The target is a DUF4864 domain-containing protein from Alphaproteobacteria.

Target sequence: MRYVIALLLAISLAPAGLRAQGSEIPDVIRDQISAFQADDFTAAFDHASPTIKRLFGTPERFGQMVQSGYPMVYRPADVQMLDLREMGAARIQRVMIRDAEGRLHFLDYQMIPSDAGWQIDGVQIVRDGQVGA

Starting antibody Fv, with heavy (HC) and light (LC) chains each numbered sequentially: VH: QVKLQQSGAEFVKAGASVKLSCKTSGYTLPSYLMHWVKQSPGQGLEWIGEIDINNGETNYNQKFKGKATLTVDKSSSTAYMHLNSLTSEDSAVYYCTSTTLYSDSWGQGTTVTVSS VL: DIELTQSPLSLPVSLGDQASISCTSSQSLIVFGIIQALHWYLQKPGQSPKLLIYTVSKRASGVPDRFSGSGSGTDFTLKISRVEAADLGIYFCSQILRDPVTFGGGTKLEIK

Every structure and effect reported here is a computed prediction, not a measurement.

## Step 1: HC 32

Lysine goes in place of HC Tyr32 (CDR-H1), which rests against target Thr58 and Pro59 and shares a backbone hydrogen bond with Gly57. Predicted affinity falls, and the baseline stays. The lysine only grazes Gly57, and HC Ser31 loses its contact there, although the LC gains contacts. Positive charge may be unwelcome near this basic stretch of the target.

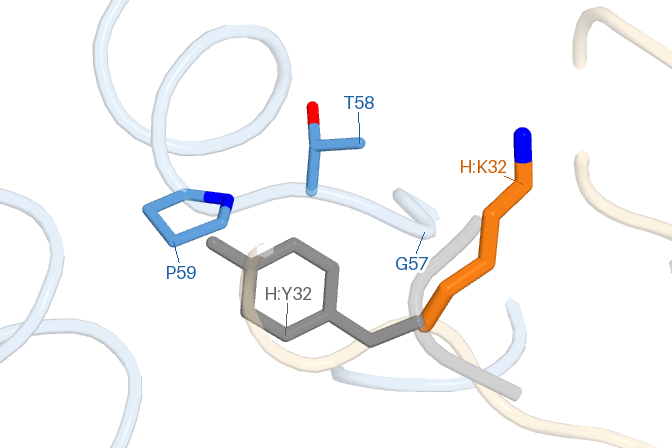
Lysine in place of HC Tyr32 near target Gly57, Thr58 and Pro59, with the old side chain gray, the new one orange and the target blue. Here and below, any dashes link polar atoms that lie close in one sampled model; a bond that most other predictions lack is treated as absent in the text.

## Step 2: HC 33 and 50

Phenylalanine goes in place of HC Leu33 (CDR-H1), which lies against target Lys53 and Arg54, and tyrosine in place of HC Glu50 (CDR-H2), which forms a salt bridge with Arg54. The pair is expected to enhance affinity and becomes the baseline. Both rings meet Arg54, and the phenylalanine also covers Lys53. LC Phe32 adds contacts with target Tyr70 and Val123, and LC Ile35 with Phe56. Aromatic faces suit long cationic side chains, which may outweigh the lost salt bridge.

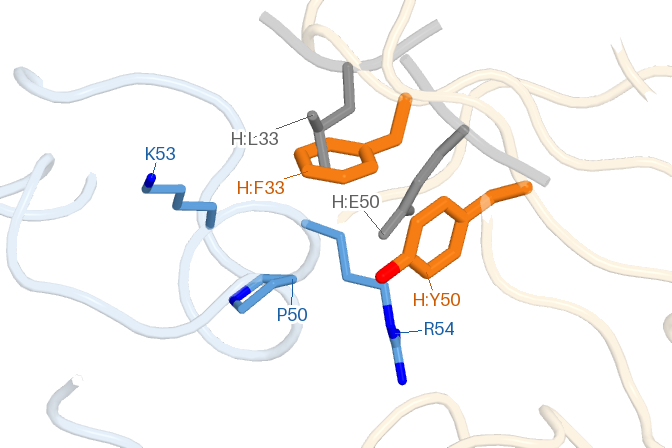
Phenylalanine in place of HC Leu33 and tyrosine in place of HC Glu50, beside target Pro50, Lys53 and Arg54.

## Step 3: HC 100 and LC 97

This step puts tryptophan in place of HC Thr100 (CDR-H3), which contacts target Phe56, and phenylalanine in place of LC Leu97 (CDR-L3), which brushes Thr51, Arg54 and Leu55. The variant scores far below the baseline and is dropped. No reliable binding arrangement emerges; either ring could crowd the interface.

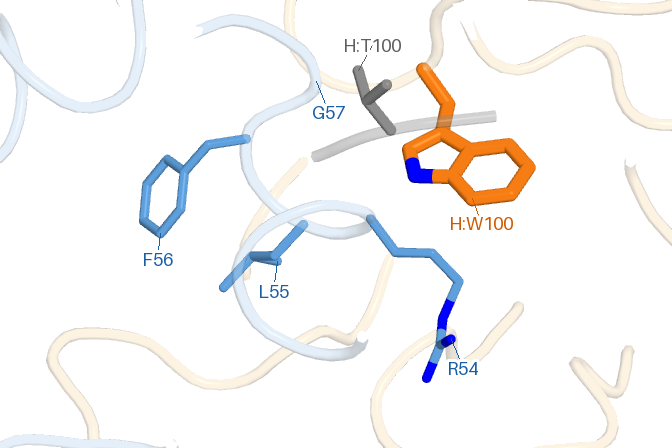
Tryptophan in place of HC Thr100, with target Arg54, Leu55, Phe56 and Gly57.

## Step 4: HC 30 and 101

Leucine goes in place of HC Pro30 (CDR-H1), which skims target Gly57 and Thr58, and serine in place of HC Leu101 (CDR-H3), which nestles against Leu55 and Phe56 and shares a backbone hydrogen bond with Leu55. The combination is predicted to be severely damaging, so the baseline holds. The complex cannot be placed with confidence, plausibly because serine leaves those hydrophobic residues poorly covered.

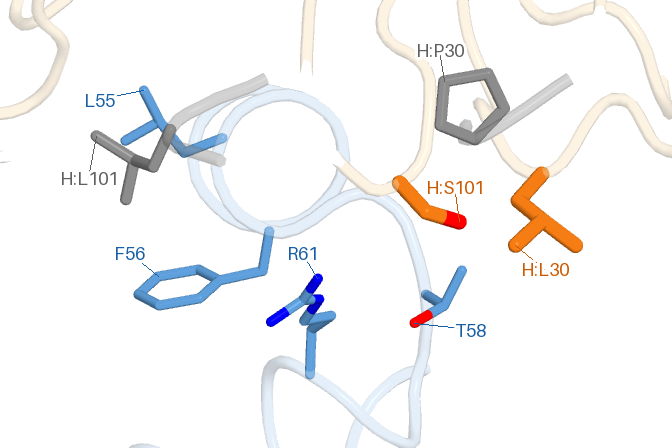
Serine in place of HC Leu101 and leucine in place of HC Pro30, overlaid on the earlier pose with target Leu55, Phe56, Thr58 and Arg61.

## Step 5: HC 30

The sole replacement is asparagine in place of HC Pro30, at the fringe of target Gly57 and Thr58. Predicted affinity rises, making this the baseline. Asparagine touches the same residues just as lightly, so contacts do not explain the gain. Releasing proline's backbone constraint may help the loop settle.

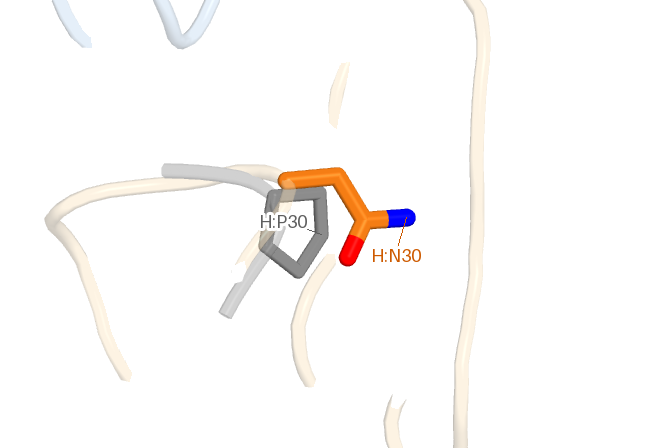
Asparagine in place of HC Pro30, with no target residue near enough to be drawn.

## Step 6: LC 32 and 96

Leucine goes in place of LC Phe32 (CDR-L1), which sits among target Ile52, Phe56, Met65, Tyr70, Gly122 and Val123, its backbone hydrogen-bonded to Tyr70. Threonine goes in place of LC Ile96 (CDR-L3), which contacts Leu55 and bonds through its backbone to Arg54. The result is computed to be highly unfavorable and is set aside. Its docking is uncertain. Both replacements shrink a hydrophobic side chain, probably leaving the target's nonpolar surface underfilled.

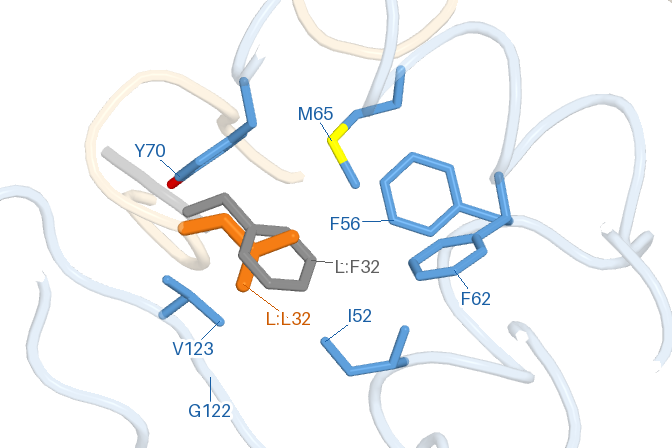
Leucine in place of LC Phe32, among target Ile52, Phe56, Phe62, Met65, Tyr70, Gly122 and Val123.

## Step 7: HC 101 and LC 35

Asparagine goes in place of HC Leu101, the partner of target Leu55 and Phe56, and tyrosine in place of LC Ile35 (CDR-L1), which also meets Phe56. Predicted affinity falls steeply, leaving the baseline unchanged. The binder shifts: asparagine hydrogen-bonds to Thr58 and touches Glu60, while tyrosine retains Phe56. CDR-L1 loses contacts with Leu55 and Met65. The new polar contacts seem a poor exchange for hydrophobic burial.

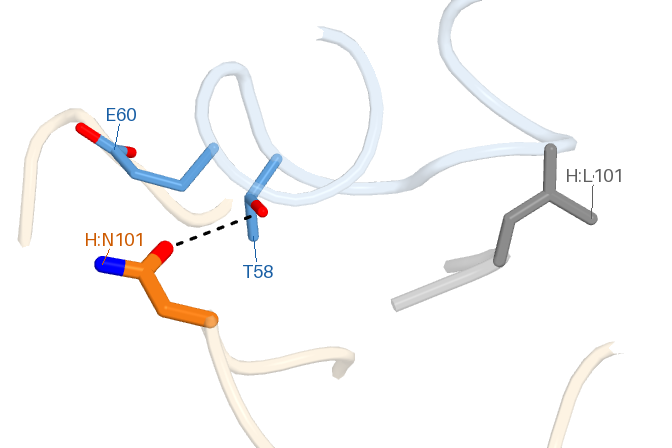
Asparagine in place of HC Leu101 near target Thr58 and Glu60, with the old binder overlaid on the new pose.

## Step 8: HC 32 and LC 30

Serine goes in place of both HC Tyr32 and LC Ile30 (CDR-L1), neither of which consistently touches the target in the current baseline. The pair is predicted to be advantageous and is carried forward. Neither serine makes a stable contact, so the cause is unclear. Shedding unused bulk may let neighboring residues seat better.

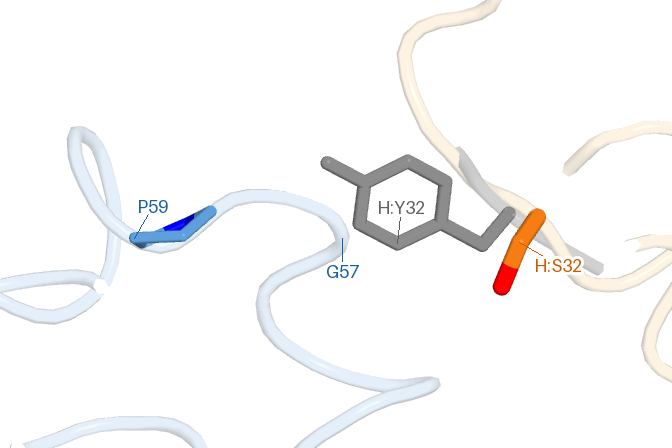
Serine in place of HC Tyr32, near target Gly57 and Pro59.

## Step 9: HC 101 and LC 99

Valine goes in place of HC Leu101, against target Leu55 and Phe56, and asparagine in place of LC Asp99 (CDR-L3), now salt-bridged to Arg54. These replacements are expected to reduce affinity and are not kept. Valine preserves leucine's contacts and HC His35 picks up Arg54, but asparagine scarcely reaches that arginine. The missing charge is the likelier cause, though valine's shorter reach may contribute.

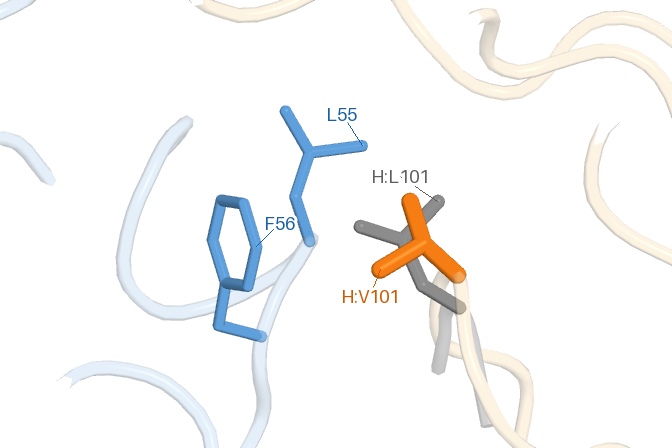
Valine in place of HC Leu101, against target Leu55 and Phe56.

## Step 10: HC 33 and LC 34

This step tries glutamine in place of HC Phe33, which covers target Lys53 and Arg54, and valine in place of LC Ile34 (CDR-L1), which leans on Met65 and Tyr70. The baseline remains, as the variant scores far below it. Glutamine hydrogen-bonds to Arg54 and the Pro50 backbone, but valine has no lasting contact. HC Tyr50 and LC Leu97 lose Arg54, and LC Ile35 loses Phe56. Added hydrogen bonds apparently cannot offset so much lost packing.

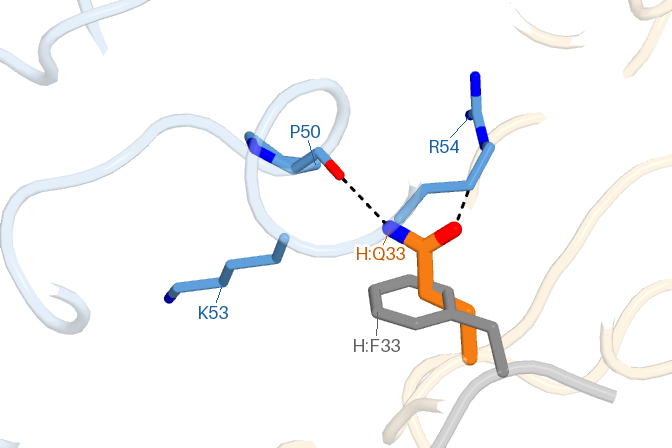
Glutamine in place of HC Phe33, with target Pro50, Lys53 and Arg54.

## Step 11: HC 31 and LC 101

Glutamine goes in place of HC Ser31 (CDR-H1), which grazes target Gly57, and lysine in place of LC Val101 (CDR-L3), which grazes Arg54. The pair is computed to be strongly unfavorable and is discarded. Neither new residue holds a contact, and LC Phe32 loses target Phe62, while HC Asn30 and His35 gain contacts. These changes hardly explain so large a drop, but repulsion between lysine and Arg54 might.

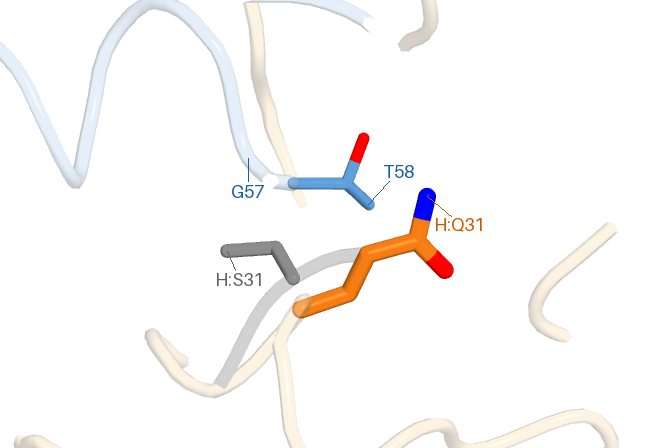
Glutamine in place of HC Ser31, near target Gly57 and Thr58.

## Step 12: HC 99 and 102

In CDR-H3, asparagine goes in place of HC Thr99, at the edge of target Arg54, and arginine in place of HC Tyr102, which lies against Phe56 and Arg61. Predicted affinity falls sharply, and the baseline stands. No dependable complex is obtained. Trading an aromatic ring for a positive charge beside Arg61 is a plausible cause.

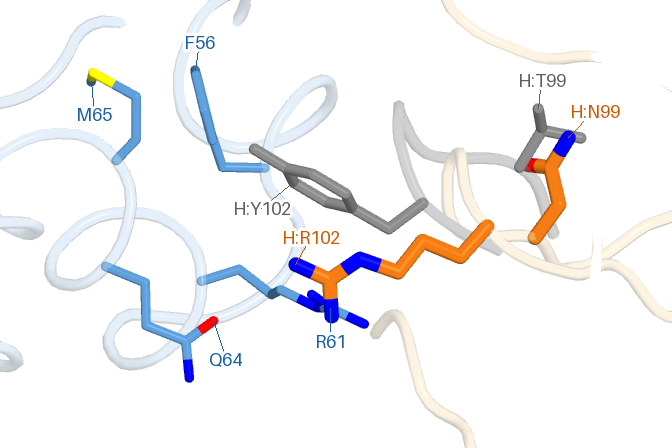
Arginine in place of HC Tyr102 and asparagine in place of HC Thr99, overlaid on the earlier pose with target Phe56, Arg61, Gln64 and Met65.

## Step 13: HC 100 and LC 99

Serine goes in place of HC Thr100, now lightly touching target Arg54 through Gly57, and glycine in place of LC Asp99, the salt-bridge partner of Arg54. This is expected to reduce affinity greatly and is not adopted. The binder moves, with serine only skimming Arg54 and Leu55, and glycine skimming Arg54. Losing the salt bridge again probably matters, perhaps compounded by looser loops.

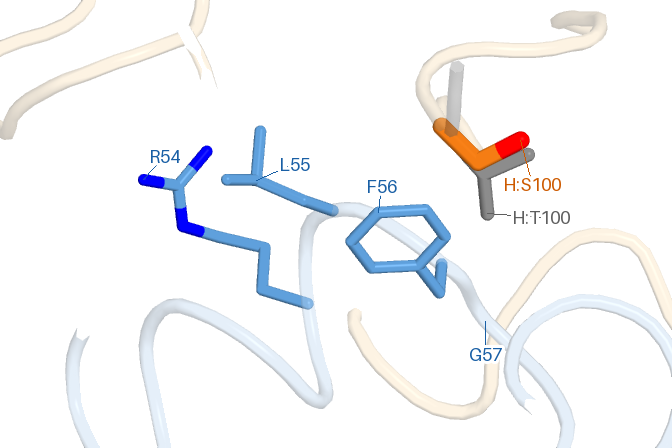
Serine in place of HC Thr100, with target Arg54, Leu55, Phe56 and Gly57.

## Step 14: HC 50 and LC 32

Glutamine goes in place of HC Tyr50, which rests on target Arg54, and tryptophan in place of LC Phe32, in the hydrophobic site around Ile52, Phe56 and Tyr70. The variant scores below the baseline and is not retained. Glutamine hydrogen-bonds to Arg54. Tryptophan keeps most of phenylalanine's contacts and reaches Ile120, but gives up Phe56. Either the missing ring beside Arg54 or the altered fit of the larger one could be responsible.

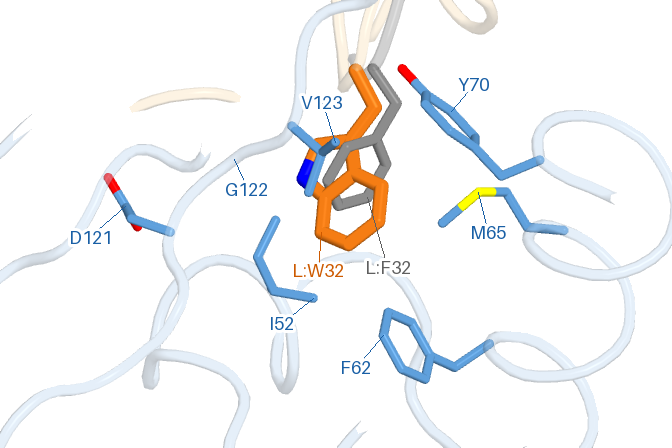
Tryptophan in place of LC Phe32, among target Ile52, Phe62, Met65, Tyr70, Asp121, Gly122 and Val123.

## Final design and target preferences

The best design is the baseline from step 8, carrying HC Asn30, Ser32, Phe33 and Tyr50 with LC Ser30. Its predicted affinity is far above that of the start, and its interface is modelled with confidence.

Final sequence: VH: QVKLQQSGAEFVKAGASVKLSCKTSGYTLNSSFMHWVKQSPGQGLEWIGYIDINNGETNYNQKFKGKATLTVDKSSSTAYMHLNSLTSEDSAVYYCTSTTLYSDSWGQGTTVTVSS VL: DIELTQSPLSLPVSLGDQASISCTSSQSLSVFGIIQALHWYLQKPGQSPKLLIYTVSKRASGVPDRFSGSGSGTDFTLKISRVEAADLGIYFCSQILRDPVTFGGGTKLEIK

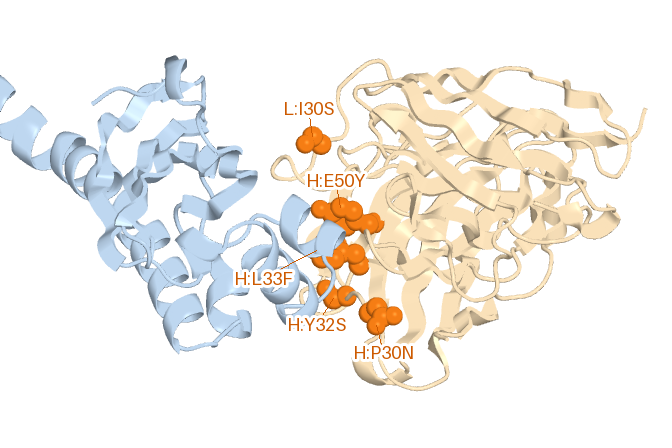
The final complex, with the target pale blue, the binder pale orange and side chains that differ from the start as orange spheres.

Since most replacements come in pairs, preferences at single positions are inferences. Around target Arg54, the predictions favor aromatic rings at HC 33 and 50, a carboxylate at LC 99, and backbone hydrogen bonds from LC Ile96 and Leu97.

For target Leu55 and Phe56, they favor hydrophobic cover from HC Leu101 and LC Val31, Ile35 and Ile96, with HC Tyr102 spanning Phe56 and Arg61. Phenylalanine at LC 32 suits the site lined by target Ile52, Phe56, Phe62, Met65, Tyr70, Gly122 and Val123, with LC Ile34 alongside. At the periphery, small polar residues suit HC 30, HC 32 and LC 30.

The predictions argue against positive charge near the target's arginines, large rings at HC 100 together with LC 97, removing the charge at LC 99, and swapping the central hydrophobic side chains for smaller or polar ones, even when new hydrogen bonds form.